# Designing a minibinder against a Gemmatimonas four-helix bundle

Our target is a four helix bundle protein from Gemmatimonas, and the chain shown may be only one domain of it. The binder is a minibinder of 63 residues, built from helices joined by loops. Each variant is compared with the working design, meaning the best one so far. Structures and changes in binding alike are computed with a structure prediction model; nothing here is measured at the bench.

Target sequence: MWQRAQSFAAAVYGATTTMRGRDVVSLRSQLRRASQSIAANIAEGANAAGARDFARYLQISIGSASETESHLDLARRTSVVDDAVAMPLIDEVVEIRRMLIVLRRRVLAG

Starting binder: MSYLIRQLISGAIDDEDEELIEIIASLNEDEEERKKLASKLYKEAKKRGKKRAARIAKDLLNN

Predicted structure:
């Protein structure tokens, strides 16, 4: 889970290297921040003292995954990132988010 | 490993929930901690006679 989210963040970093210029630098920064936040909050949650805190960190990761998807979709629609690069990343973050939702539900069912 | 993670492990093993076992085993960023958790999953699944859960945990140790 964590390793998969970290590999995804690395892939987003690589995919956004060509995003240069004033008009796209903010989107690049938000893409990188949001994607890195997914793995970071998984790690924080894994060290949480209780279910409530674990679920809270997982919810933050889920939100970051949704934000990353939204930013990737915008980058694709504006042709800032090629479809061939963006679409696999969107598929991956959707799958990561699905797994986070499964985990959070189990933590809360507990 | 926290009490909460132990409870999640116990439930996932009993249900033989393959996906949840993989998710739990890969939570930690530290490779050594991931391998320790996969080893614990394997031992516990074998003790309980949960053959599918044990196979999944063994596969995680090899990755």
């Amino acid at each position: 889970m964590w390793q998969r989210a970290q590999s995804f963040a690395a892939a987003v970093y690589g995919a956004t290297t060509t995003m240069r210029g004033r008009d796209v630098v903010s989107l690049r920064s938000q893409l990188r921040r949001a994607s890195q936040s997914i793995a970071a909050n998984i790690a924080e949650g894994a060290n949480a003292a209780g279910a409530r805190d674990f679920a809270r960190y997982l919810q933050i990761s889920i939100g970051s995954a949704s934000e990353t998807e939204s930013h990737l979709d915008l980058a694709r629609r504006t042709s800032v990132v090629d479809d061939a690069v963006a679409m696999p990343l969107i598929d991956e973050v959707v799958e990561i988010r699905r797994m986070l939702i499964v985990l959070r539900r189990r933590v809360l069912a507990g | 490993m926290s009490y909460l993670i132990r409870q999640l492990i116990s439930g996932a093993i009993d249900d033989e929930d393959e996906e949840l076992i993989e998710i739990i085993a890969s939570l930690n960023e530290d490779e050594e901690e991931r391998k320790k958790l996969a080893s614990k999953l394997y031992k516990e699944a074998k003790k309980r006679g949960k053959k599918r859960a044990a196979r999944i945990a063994k596969d995680l140790l090899n990755n």

How does the starting design sit? The model can't say with any certainty. It offers no placement on the target that we can trust, so we begin without a reliable list of contacts.

## 1. L20->K

The first mutation is in the binder's helix 2, where L20 becomes lysine. A greasy side chain gives way to a long, positively charged one. What L20 touches at this point is unknown, because the starting pose is unreliable.

Predicted affinity class for L20->K: compromised. The working design stays as it is. K20 has no trustworthy placement either, so the contacts don't explain the drop. A plausible inference is that a charge is less welcome here than a hydrophobic side chain.

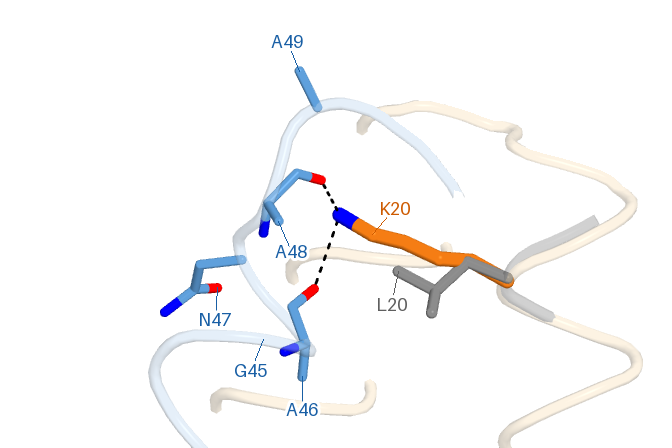
Close-up of L20->K, with the old binder laid onto the new pose, the old side chain gray, the new one orange, and target residues G45, A46, N47, A48 and A49 blue. Dashes in these pictures mark polar contacts in a single prediction; only those that persist from model to model count as bonds in the text.

## 2. L4->V

Now we move to helix 1 of the binder, where L4 becomes valine. Both are hydrophobic, and valine is the smaller. Again, we have no dependable contacts for the old leucine.

With L4->V, binding is predicted to come out stronger than for the working design, so V4 is carried forward. The valine now has a clear place, resting against the target's G50, A51, F54 and V107. That is a mostly nonpolar patch, and a compact hydrophobic side chain plausibly suits it. Without a reliable "before" picture, we can't say why it beats leucine.

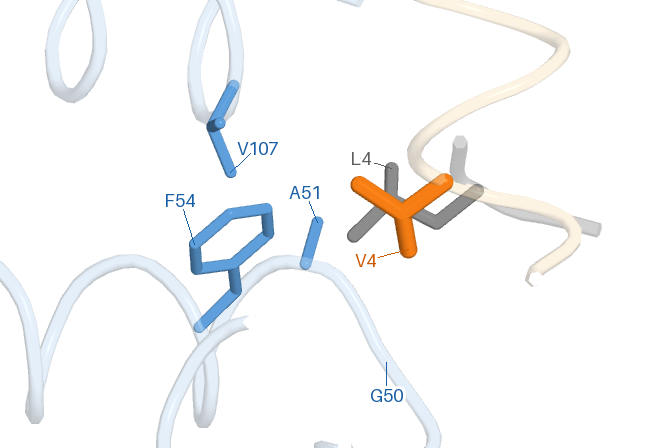
Close-up of L4->V with target residues G50, A51, F54 and V107.

## 3. L27->I

L27 sits in a loop of the binder. In the working design it only grazes the target's M1 and W2. The mutation swaps it for isoleucine, which has the same size and the same greasy character but branches differently.

The L27->I variant is predicted to keep its affinity, about level with the working design, and L27 stays. The modelled isoleucine does shift, settling against A46 and F54 of the target. That fuller contact brings no predicted gain, and the contacts don't tell us why.

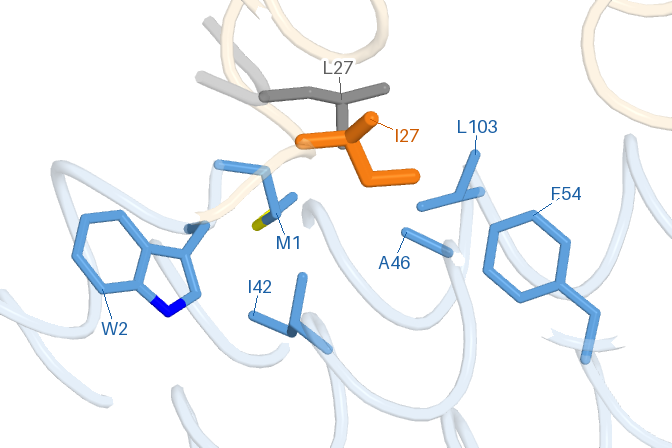
Close-up of L27->I with target residues M1, W2, I42, A46, F54 and L103.

## 4. D15->N

D15, in the binder's helix 1, carries a negative charge and forms a salt bridge with the target's R106. Asparagine is nearly the same size, but neutral. So this variant asks what the charge is worth.

With D15->N, the binder may well bind the target much less avidly, by this prediction, and D15 is kept. The model no longer finds a placement it trusts for N15. The likely reason is simple: a neutral side chain can't form a salt bridge with an arginine.

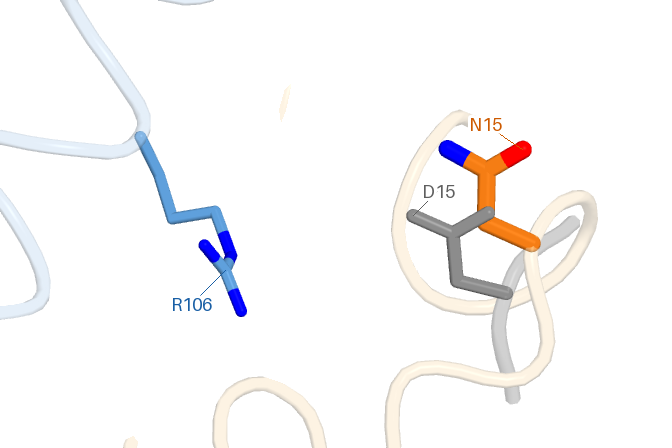
Close-up of D15->N with target residue R106.

## 5. Q7->N

Still in helix 1, Q7 has no lasting contact with the target. The mutation to asparagine keeps the polar amide and shortens the side chain.

If Q7->N is introduced into the binder, binding is predicted to improve, and N7 joins the working design. Yet N7 itself only brushes the target's G110. The clearer changes are elsewhere: the binder's I23 and S26 gain backbone-to-backbone hydrogen bonds, with the target's M1 and Q3 respectively. These fit the better result, but how a change at position 7 would bring them about is not evident.

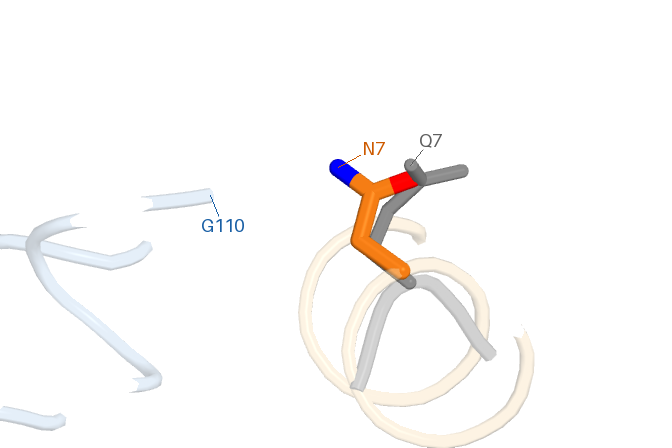
Close-up of Q7->N with target residue G110.

## 6. S2->P

S2 lies in the loop at the start of the binder and lightly touches the target's A48. Here it becomes proline, a more rigid residue.

The binder bearing S2->P is predicted to stick to the target far worse than the working design, so S2 stays. P2 still makes only light contact, now with A46 and A48. Meanwhile S26 of the binder loses both its backbone hydrogen bond with the target's Q3 and its packing there. Those losses are in keeping with the drop, though the contacts don't show how they follow from the proline.

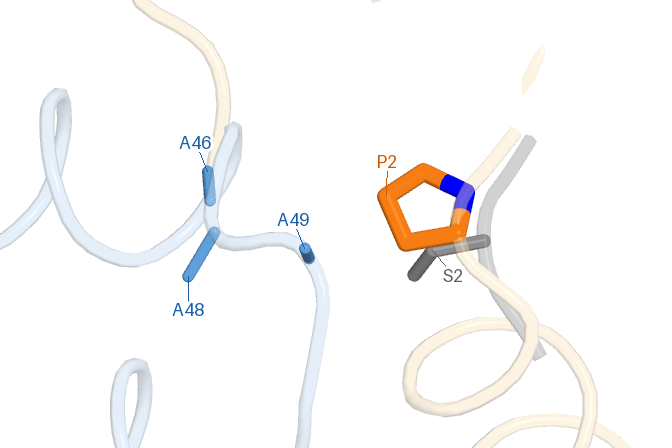
Close-up of S2->P with target residues A46, A48 and A49.

## 7. N28->D

N28 is a loop residue of the binder that skims the target's W2, A46 and N47. Aspartate has much the same size, but it brings a negative charge.

Predicted affinity class for N28->D: compromised. We keep N28. The aspartate retains only a light touch on W2. One inference is that the added charge finds no positive partner here to repay it.

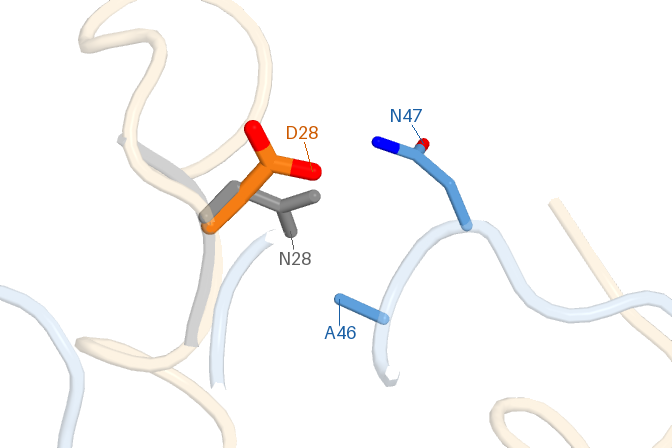
Close-up of N28->D with target residues A46 and N47.

## 8. L20->M

We return to position 20 in helix 2. In the working design, which now has a usable pose, L20 rests against the target's R106. This time the replacement is methionine: long, flexible and uncharged.

With L20->M, binding is predicted to come out stronger than for the working design, and M20 is carried forward. It keeps the contact with R106 and adds V102 and L103. The likely reason is that a longer hydrophobic side chain covers more of this surface. Length alone would not be enough, since the long, charged lysine is predicted to do worse here.

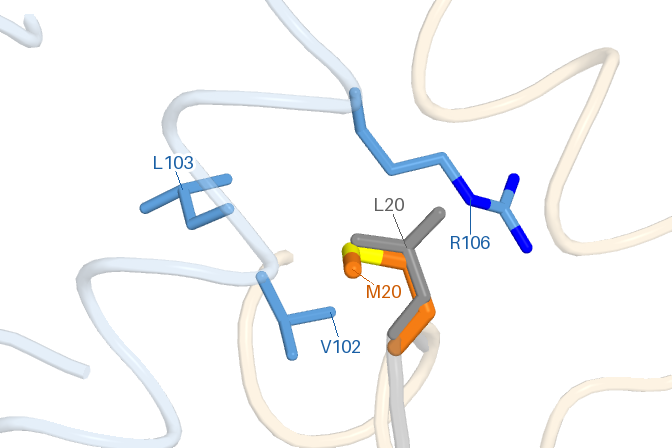
Close-up of L20->M with target residues V102, L103 and R106.

## 9. L8->A

L8, in the binder's helix 1, packs against the target's L103, R106 and V107. Alanine removes most of that side chain.

The L8->A variant is predicted to lose affinity, and by a large margin, so L8 remains. A8 has no placement the model trusts. The natural inference is that alanine is too small to replace the leucine's hydrophobic contact.

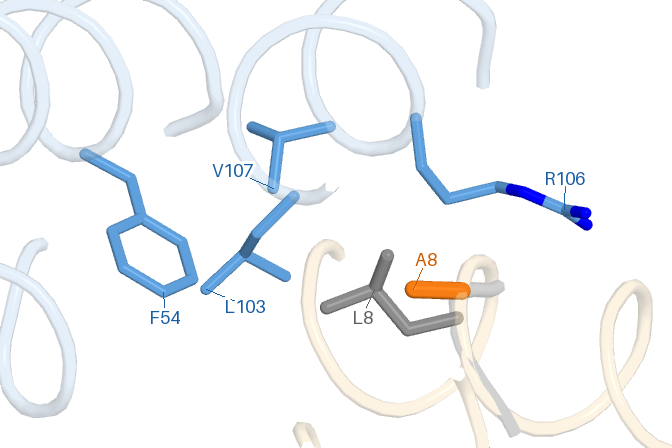
Close-up of L8->A with target residues F54, L103, R106 and V107.

## 10. L8->H

The same leucine, with the same three target neighbors, now becomes histidine. This side chain has bulk, but it is polar and aromatic.

With L8->H, the binder may well bind the target far less avidly, the model predicts, and L8 holds its place. Once more the pose is uncertain. Bulk alone doesn't seem to satisfy this position; histidine's polarity is a likely handicap next to L103 and V107.

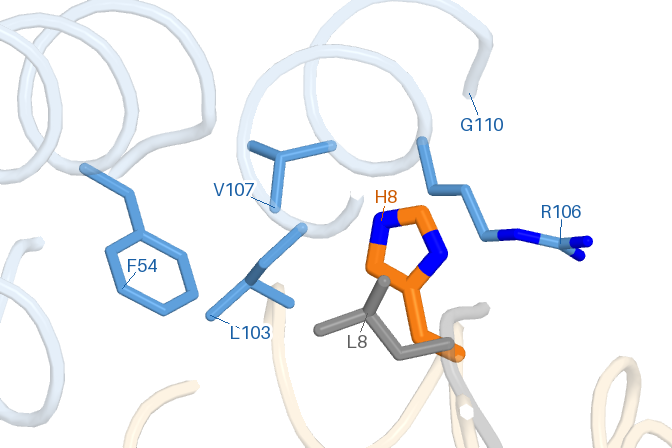
Close-up of L8->H with target residues F54, L103, R106, V107 and G110.

## 11. L8->I

What if we keep both the size and the greasiness? L8 again starts out against L103, R106 and V107 of the target, and isoleucine changes only the shape of the side chain.

If L8->I is introduced into the binder, binding is predicted to weaken greatly, so L8 stays. I8 still reaches R106 and V107 but loses L103, which the binder's L27 now contacts instead. Elsewhere, V4 loses F54, D15 loses its salt bridge with R106, and I23 loses its backbone hydrogen bond with M1. It seems that leucine's shape matters here, as well as its hydrophobicity.

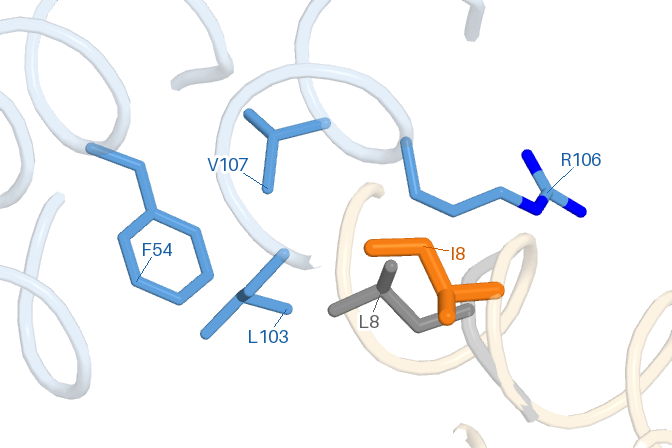
Close-up of L8->I with target residues F54, L103, R106 and V107.

## 12. R34->K

R34 is in the binder's helix 3, lying against the target's Q3. Lysine keeps the positive charge but has a smaller end group.

The binder bearing R34->K is predicted to stick to the target far worse than the working design, and R34 is retained. K34 only just reaches Q3. The backbone hydrogen bonds from I23 to M1 and from S26 to Q3 disappear, as does L27's packing on A46. Positive charge alone evidently doesn't preserve this modelled arrangement; arginine's larger end group may be what helps.

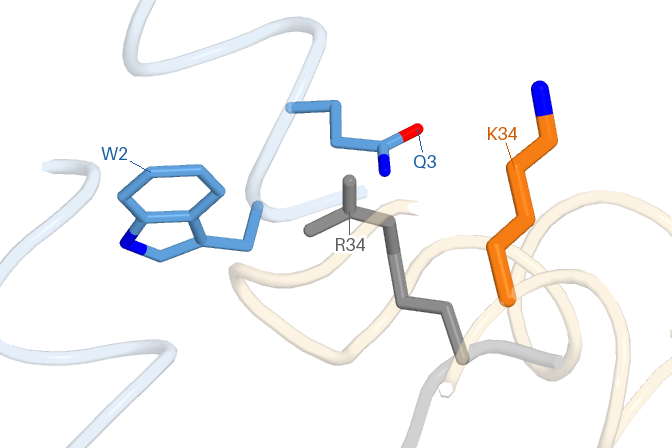
Close-up of R34->K with target residues W2 and Q3.

## 13. L27->A

Back in the loop, L27 of the working design now packs against the target's A46 and F54. Alanine cuts it down to a single methyl group.

Predicted affinity class for L27->A: compromised, and severely. L27 stays. A27 can't be placed with confidence. Isoleucine was predicted to hold level at this position, so the likely need is for hydrophobic bulk, which alanine lacks.

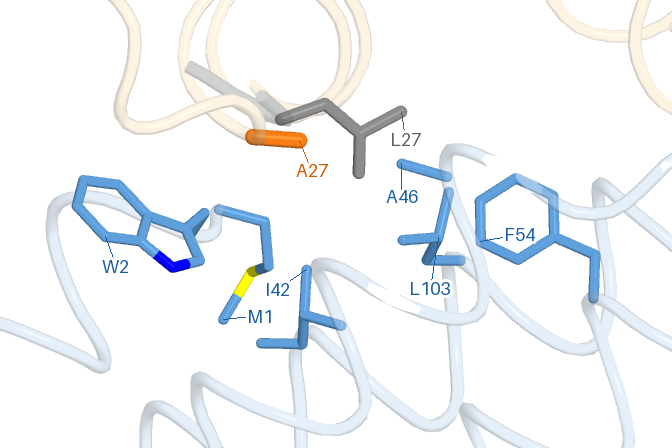
Close-up of L27->A, with the variant laid onto the earlier design's pose, and target residues M1, W2, I42, A46, F54 and L103.

## 14. S26->D

S26 is another loop residue of the binder. Its backbone hydrogen-bonds with the backbone of the target's M1, W2 and Q3. Its side chain also bonds to the backbone of M1, and it packs on Q3. The mutation puts aspartate there.

With S26->D, binding is predicted to come out stronger than for the working design, and D26 is carried forward. The side chain now bonds to the backbone of M1, W2 and Q3, with a further hydrogen bond to Q3, and it packs on all three. Backbone-to-backbone bonds remain with M1 and W2. There is a price: I23's backbone bond to M1 and L27's contact with A46 are lost. The likely gain is that a carboxylate can accept more hydrogen bonds than serine's hydroxyl.

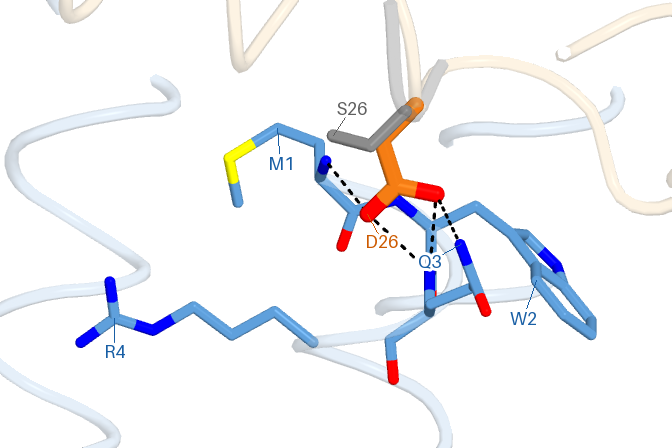
Close-up of S26->D with target residues M1, W2, Q3 and R4.

## 15. N28->T

At position 28, N28 still lightly touches the target's W2, A46 and N47. Threonine is polar like asparagine, but uncharged, unlike the aspartate seen earlier.

The N28->T variant is predicted to keep its affinity, roughly matching the working design, and N28 stays. T28 brushes only W2, just as D28 did. Losing the light contacts with A46 and N47 therefore need not be costly, which leaves aspartate's charge as the likelier problem.

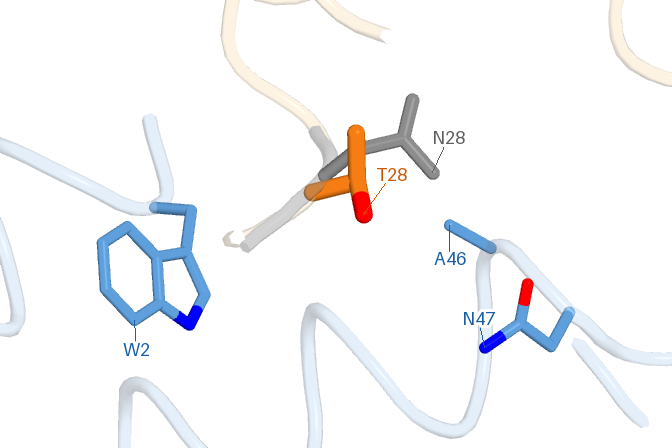
Close-up of N28->T with target residues W2, A46 and N47.

## 16. E19->D

E19, in the binder's helix 2, forms a salt bridge with the target's R98, although it also sits near the like-charged E95. Aspartate keeps the charge on a shorter side chain.

With E19->D, the binder may well bind the target less avidly, according to the model, and E19 is kept. D19 makes no lasting contact with the target. The probable reason is reach: the shorter acid no longer bridges to R98.

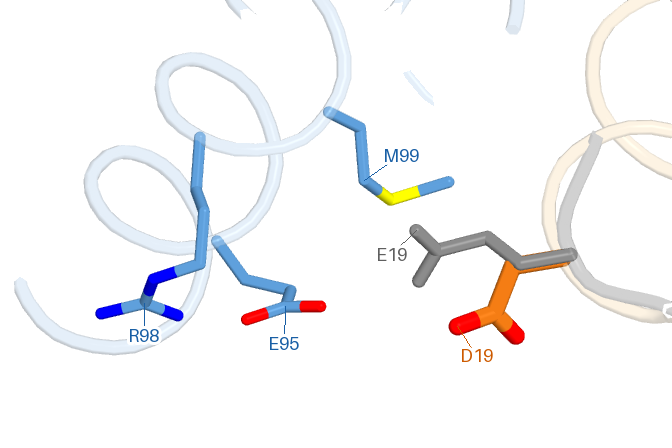
Close-up of E19->D with target residues E95, R98 and M99.

## 17. A12->L

A12, in helix 1 of the binder, makes slight contact with the target's R106. Leucine adds considerable hydrophobic bulk.

If A12->L is introduced into the binder, binding is predicted to weaken greatly, so A12 remains. L12 does pack on R106, and L27 picks up M1. But V4 loses V107, and L8 loses both L103 and V107. The inference is that the extra bulk disturbs its better-placed neighbors.

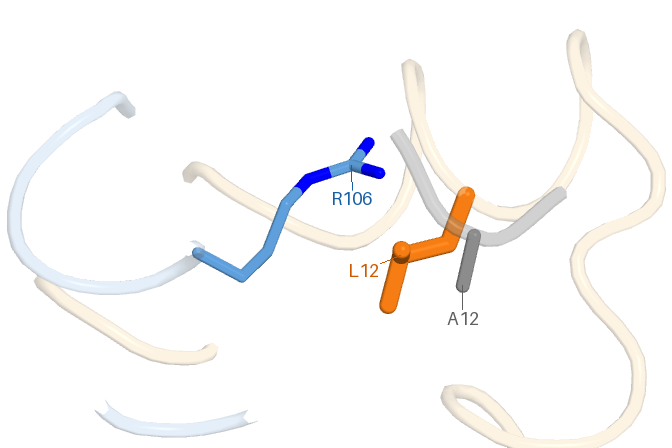
Close-up of A12->L with target residue R106.

## The final design

The overall best is the working design after S26->D. It differs from the start by L4->V, Q7->N, L20->M and S26->D, and is predicted to bind far better. Its modelled interface is now confident.

Final binder: MSYVIRNLISGAIDDEDEEMIEIIADLNEDEEERKKLASKLYKEAKKRGKKRAARIAKDLLNN

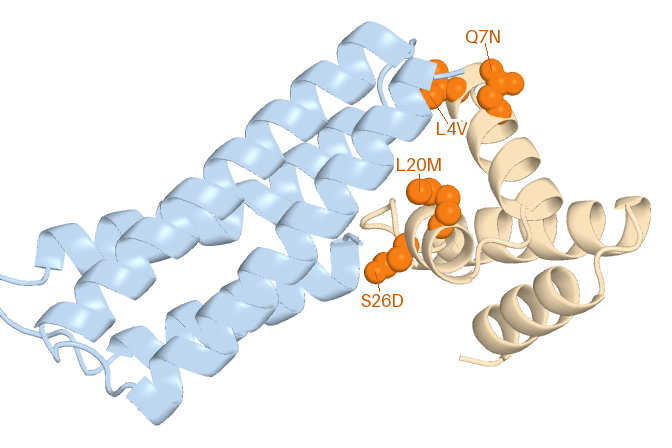
The whole final complex, with the target pale blue, the binder pale orange, and the side chains that differ from the start shown as orange spheres.

## What this target wants from a binder

The predictions favor a hydrophobic core flanked by well-placed charges. At the center is L8, against the target's L103, R106 and V107; alanine, histidine and even isoleucine are all predicted to be much worse. V4 suits the patch around F54, and position 27 wants leucine or isoleucine rather than alanine. Position 20 favors methionine over leucine, and lysine is best avoided.

Among the charges, keep D15 for R106 and E19 for R98: the first needs its charge, the second its length as well. D26 suits the target's first three residues, and R34 is preferred to lysine beside Q3. In the final pose, D17 also bridges to R106, while I5 and I23 add hydrophobic contacts, but none of these three has been varied.

Finally, the predictions advise against bulk at position 12, proline at position 2 and a negative charge at position 28. Asparagine at position 7 is favored too, though its own contact is too slight to explain why.